The target was a nucleotidyltransferase family protein from Ammonifex thiophilus.

Target sequence: MYHDEIVERSWRTLLELRKRYDFVLIGGWAAWVYTQKEKSKDIDIVVDFPELAKMRRELFPSRNGRLKRYEVNVDGFDVDIYVPYFSTTLFLPPEFVIRNAVLRGGFRVPEVEVLFLLKYGAWKERKQSLKGEKDYRDLLSLAPLVDRERLMRLVREHGKAGAPEIARDISTLLKYPGHPPKGRRPRCPKL

Starting binder: MRRRRRRRRRRRRRRRRRRELLRELEGLEEFLKEFADEDDEDGEDLQEFYEEPKSRILRLLKEV

The two are predicted to dock like this:
């Protein structure tokens, strides 16, 4: 019932962060910027080291050594902060994400193929969870927007030994553009 | 003609890549310097924690 209010407050929190900090927006809000389909509660961003220093002075984020990211709660919302060379858990390096950012909807965001791969990596990590179900919906919503040839080139360049399997997974995802597959469970479209 | 254009593009890419790496290294070093006397909330040395990222940037600079 109150989910629409929660995501609207998250959006307002994100807008306040944009006024204070220079970052590349990734994750669910970046997906929504492209698709206008499903909003997000969590805020996921990439910053360079000077901006990390500023955020450390002002917000006091905690470092998560296992997940190789910084974390802070702002106005009740989790903000995950990824940093060049340190945040090695992302499918694509954060330094690559920063170098390939574009302006869309008033935010710096990855090009859509880069964002797709970041969401793919998150989905593979947690696909048996509620967050993984949203990742999958975001992937399906992003699929009509990606250039297949550019996407496959990025997989070849960054996928290492896993590239063939990743390419097959992605080919399957590109068959279901913008809509959930039949037989998919549960979490309904508002999310 | 084609070979000369390819050499020029390669040199520009290497120079841009080198500038990017140097800027990133400077940013990391300034970050570590600003917080040099602070322990992390978890009691870990920040310099030690970023040793591998710094080494990686330095390796990439040598390869350019």

All structures were predicted, and all binding outcomes were computed from them rather than measured.

The first candidate, p.Phe35Leu, was predicted to leave the starting design the better binder. In the binder's first helix, Phe35 had rested against target Ala53 and Arg56, whereas leucine only grazed Arg56. Nearby contacts also rearranged, but the shorter side chain probably lacked the reach to cover this patch.

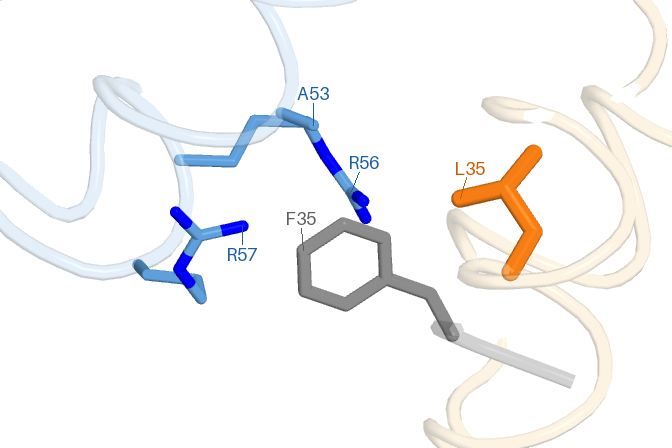
The site of p.Phe35Leu with target Ala53, Arg56 and Arg57, showing the old side chain in gray, the new in orange and target residues in blue. Each close-up shows one of several predicted models, with close polar atoms joined by dashes; the text follows the consensus of the predictions, so the two can differ.

The replacement p.Ile57Ser was likely to be very detrimental to binding. Ile57, in the binder's second helix, had lain against target Tyr85. With serine, no reliable binding arrangement emerged, suggesting that a small polar group could not replace hydrophobic cover for that ring.

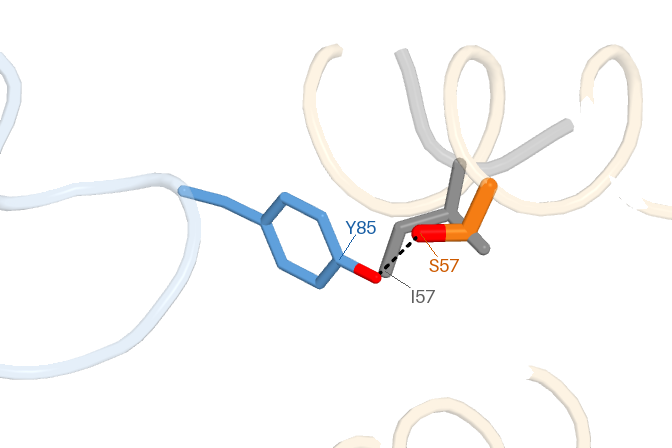
The site of p.Ile57Ser with target Tyr85.

With p.Phe31Tyr, the binder was expected to bind far less tightly. Phe31, in the first helix, had nestled against target Phe49, Leu52, Ala53 and Arg56. Tyrosine kept the hydrophobic partners and hydrogen-bonded to target Arg56 and Tyr70, but binder Glu20 lost its salt bridge to target Arg99, and binder Phe49 left target Arg63. Accommodating the hydroxyl may have cost more than its hydrogen bonds repaid.

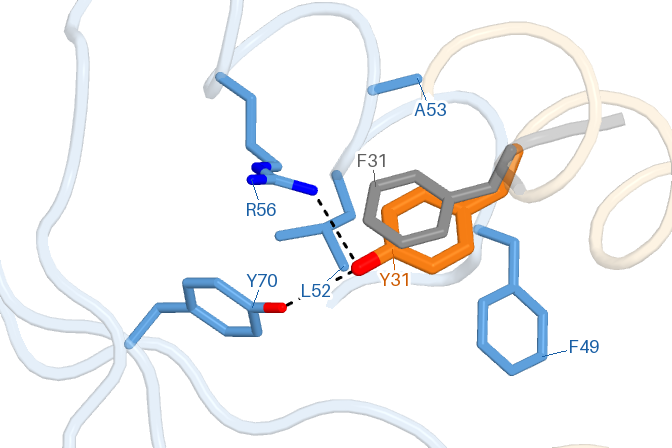
The site of p.Phe31Tyr with target Phe49, Leu52, Ala53, Arg56 and Tyr70.

The candidate carrying p.Ser55Ala roughly matched the running best in predicted binding. Neither side chain at this second-helix position touched the target consistently, so the hydroxyl apparently mattered little.

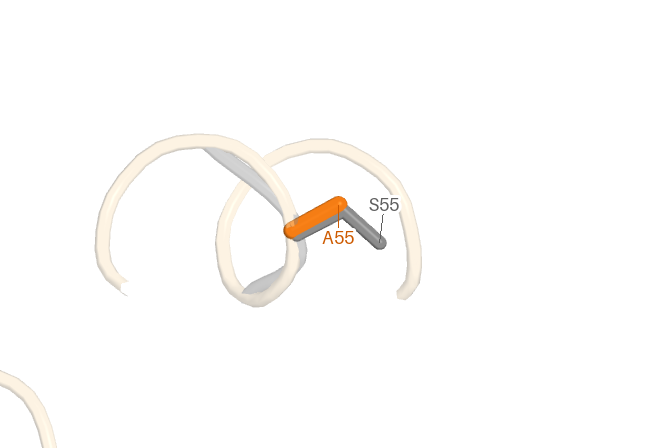
The site of p.Ser55Ala, with no target residue close enough to draw.

Next, p.Pro53Val was predicted to benefit binding, and it became the running best. In the second helix, Pro53 had touched only target Tyr85, while valine also reached target Phe49 and Phe86. The binder shifted, bringing its Leu21 to target Tyr85, Phe35 to target Arg57 and Asp45 to target Arg63. It gave up the links from its Glu20 to target Arg99 and the hydrogen bond from its Glu24 to target Tyr85. Valine plausibly filled the aromatic cluster better, and removing proline may also have steadied the helix.

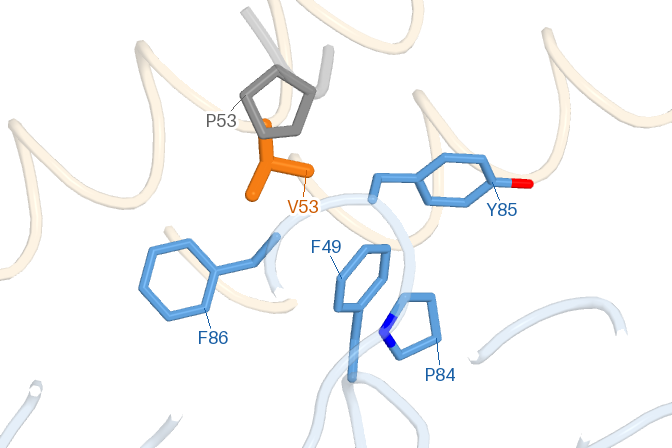
The site of p.Pro53Val with target Phe49, Pro84, Tyr85 and Phe86.

With p.Leu60Ile, the binder was expected to bind about as tightly as the running best. Both isomers leaned on target Tyr85 from the second helix, so the branching seemed unimportant.

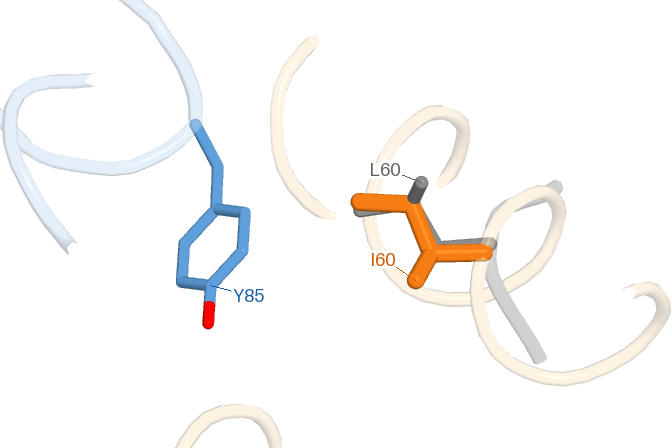
The site of p.Leu60Ile with target Tyr85.

The candidate with p.Phe35Met came out about level with the running best in modelled binding. Methionine preserved phenylalanine's contacts with target Ala53, Arg56 and Arg57. Elsewhere, binder Asp45 gained a salt bridge to target Arg56, while binder Glu24 approached the like-charged target Asp48. Together with the leucine result on the earlier design, this suggested that reach mattered more than aromaticity.

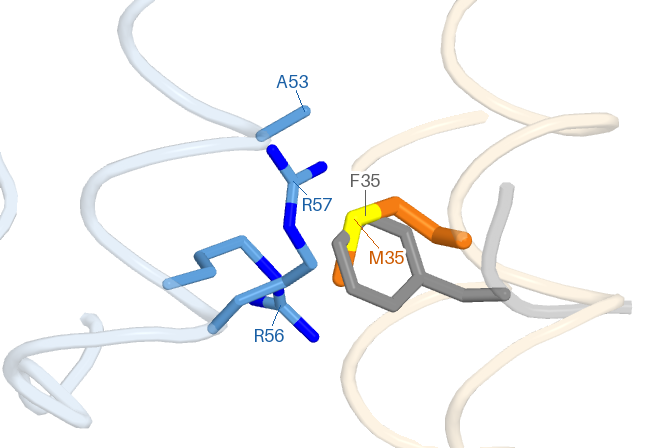
The site of p.Phe35Met with target Ala53, Arg56 and Arg57.

The replacement p.Glu38Leu was likely to be neutral for binding. Glu38, in the loop between the binder's helices, had formed a salt bridge with target Arg56, which leucine merely brushed. Binder Asp45 paired with that arginine instead, perhaps compensating, and binder Glu24 again neared target Asp48.

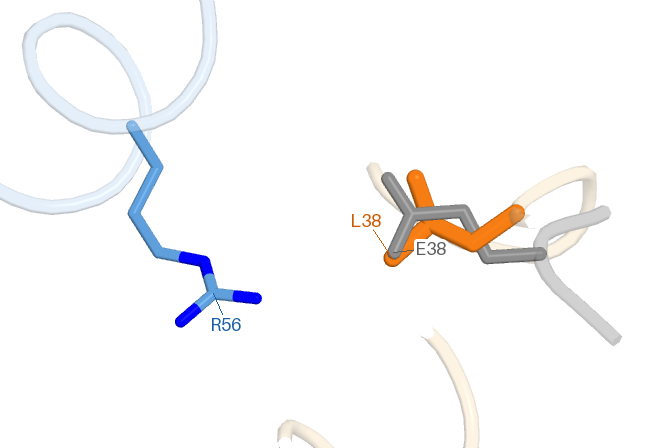
The site of p.Glu38Leu with target Arg56.

With p.Glu24Tyr, the binder was expected to bind more tightly, and this replacement joined Val53 in the running best. Glu24, in the first helix, had been touching only target Tyr85. Tyrosine spread across target Phe49, Pro84, Tyr85 and Glu95. Binder Glu20 regained its salt bridge to target Arg99, and binder Arg56 gained a hydrogen bond to the backbone of target Tyr85. A broad, uncharged ring probably suited this patch, both by covering hydrophobic surface and by removing a negative charge near target Asp48 and Glu95.

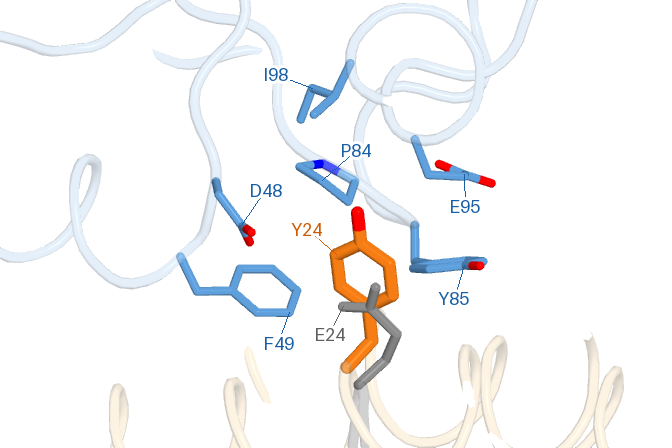
The site of p.Glu24Tyr with target Asp48, Phe49, Pro84, Tyr85, Glu95 and Ile98.

Against p.Arg56Tyr, the running best was predicted to remain by far the better binder. From the second helix, binder Arg56 had supplied that backbone hydrogen bond while lying along target Tyr85 and Thr88. The tyrosine variant had no trustworthy placement on the target. A rigid ring presumably could not reproduce arginine's flexible reach and hydrogen-bonding tip.

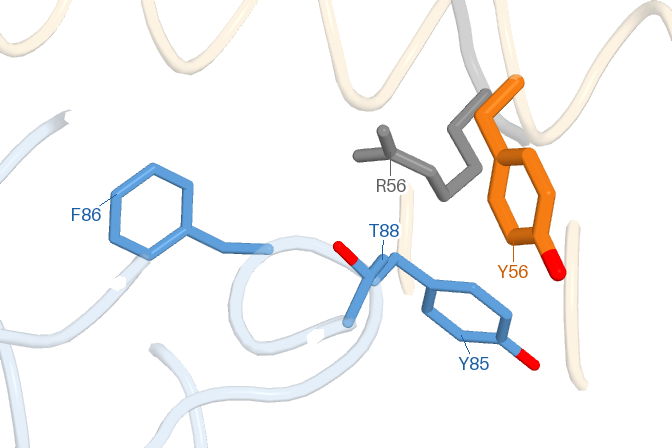
The site of p.Arg56Tyr with target Tyr85, Phe86 and Thr88, the variant overlaid on the earlier design's pose.

The replacement p.Phe49Thr was likely to be severely detrimental to binding. Binder Phe49, in the second helix, had been surrounded by target Phe49, Leu52, Arg63, Tyr70, Val83 and Phe86. With threonine, the binder sat differently and this position touched only target Tyr85. The large ring appeared to be an anchor that a small polar side chain could not replace.

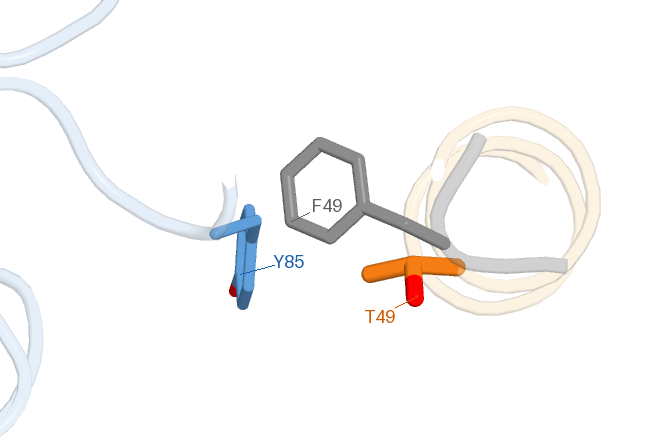
The site of p.Phe49Thr with target Tyr85, the old binder overlaid on the new pose.

With p.Leu46Val, the binder was expected to bind about as tightly as before. Leu46, in the second helix, had pressed against target Arg56, which valine hardly reached. Binder Phe31 moved against that arginine and binder Asp45 took over its salt bridge from binder Glu38, possibly offsetting the loss.

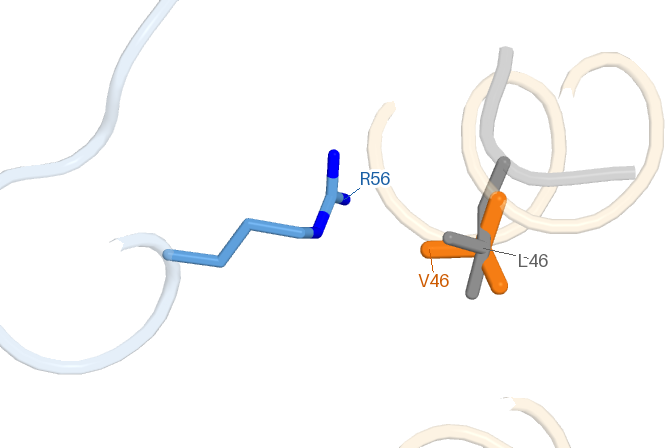
The site of p.Leu46Val with target Arg56.

The candidate carrying p.Arg17Lys was predicted to bind about as well as the running best. This first-helix position kept its positive charge and had no lasting target contact before or after.

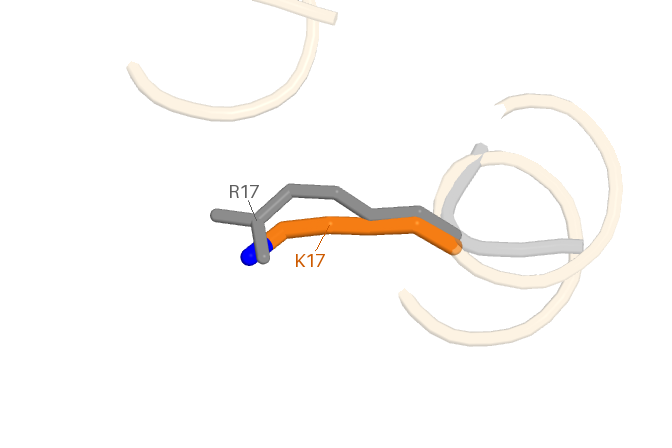
The site of p.Arg17Lys, with no target residue close enough to draw.

Next, p.Glu34Asp was predicted to be detrimental to binding. Glu34, in the first helix, had formed a salt bridge with target Arg57. The binder now adopted a different pose, in which aspartate paired with target Arg56, made a backbone hydrogen bond with target Arg63, and both touched and hydrogen-bonded to target Tyr70. The shorter acid may have been unable to hold the original arrangement, and its new contacts evidently did not compensate.

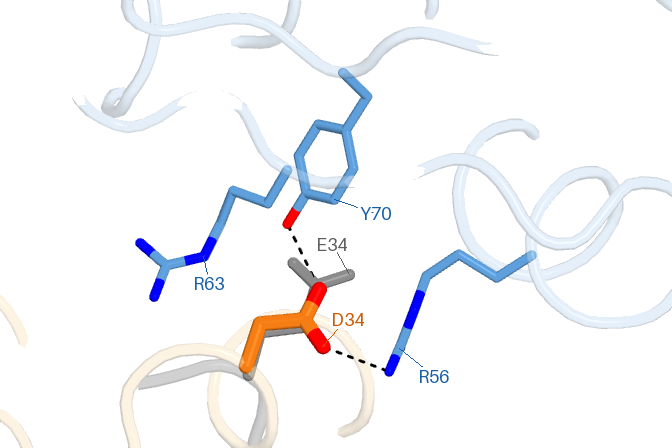
The site of p.Glu34Asp with target Arg56, Arg63 and Tyr70, the old binder overlaid on the new pose.

With p.Asp42Glu, the expected binding was essentially unchanged. Both residues at this second-helix position made a backbone hydrogen bond with target Arg56, an interaction that need not depend on side-chain length.

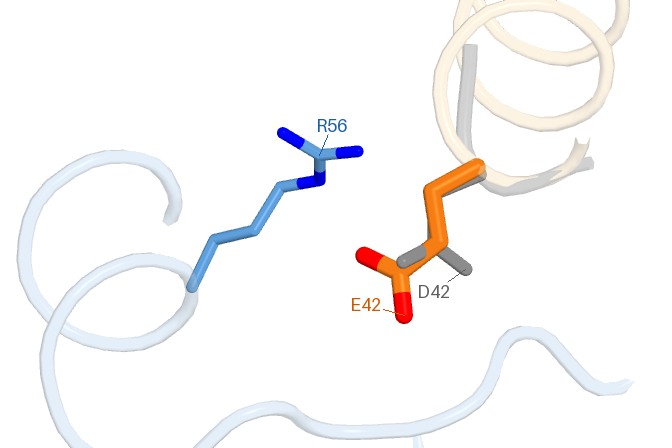
The site of p.Asp42Glu with target Arg56.

The candidate with p.Leu46Tyr roughly equalled the running best in computed binding. Tyrosine kept leucine's contact with target Arg56 and added target Leu52 and Tyr70. Binder Glu34 and Asp42 gained contacts too, but binder Phe35 lost its hold on target Ala53, Arg56 and Arg57. The gains and losses seemed to cancel.

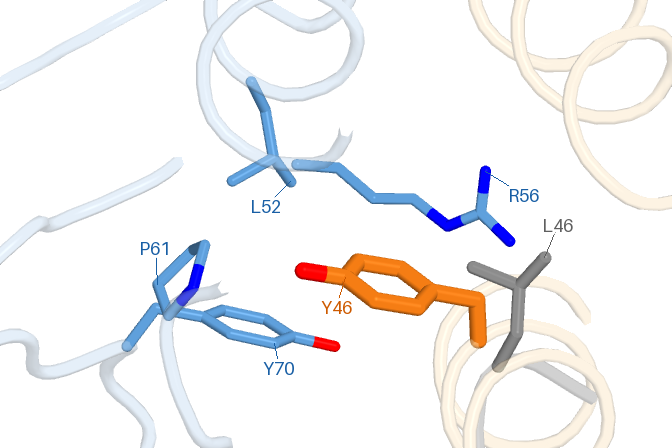
The site of p.Leu46Tyr with target Leu52, Arg56, Pro61 and Tyr70.

The replacement p.Glu48Arg was likely to be detrimental to binding. Glu48, in the second helix, had formed a salt bridge with target Arg63. Arginine found no stable partner, and the binder docked differently, plausibly because attraction had turned into repulsion.

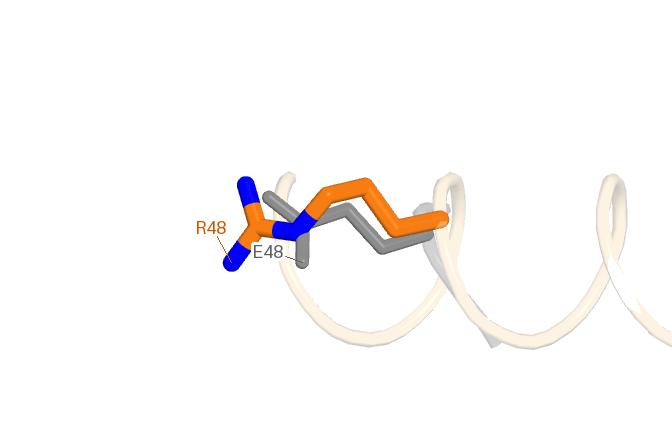
The site of p.Glu48Arg, the old binder overlaid on the new pose, with no target residue close enough to draw.

The best design overall carried p.Pro53Val and p.Glu24Tyr. It had a confidently modelled interface and was predicted to bind better than the starting design.

Final binder: MRRRRRRRRRRRRRRRRRRELLRYLEGLEEFLKEFADEDDEDGEDLQEFYEEVKSRILRLLKEV

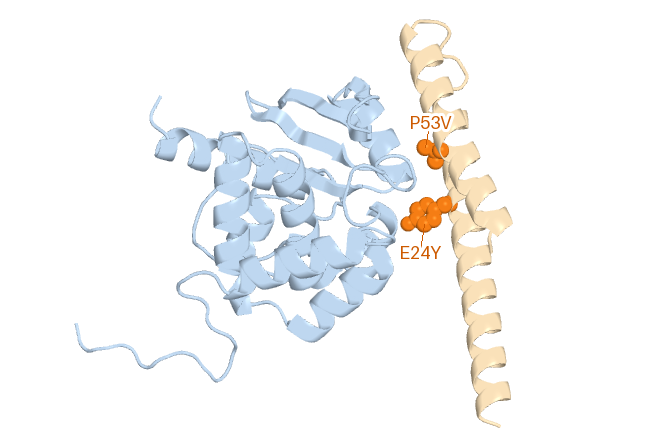
The final complex, with the target in pale blue, the binder in pale orange and side chains that differ from the start as orange spheres.

The predictions favored thorough hydrophobic coverage of target Phe49, Tyr85 and Phe86. On the binder, that meant a large ring at position 49, valine at 53, tyrosine at 24 and a hydrophobic side chain at 57, with either leucine or isoleucine at 60. Beside target Ala53, they favored phenylalanine at binder position 31 and a long nonpolar residue, phenylalanine or methionine, at 35. Around this core, they favored keeping binder Arg56 against the backbone of target Tyr85, binder Glu34 opposite target Arg57 and binder Glu48 opposite target Arg63.

Binder positions 17, 38, 42, 46 and 55 tolerated the replacements tried, and extra contacts alone did not guarantee better predicted binding. The changes to avoid in the binder were small polar residues at 49 or 57, tyrosine at 31 or 56, shorter side chains at 34 or 35, and a positive charge at 48.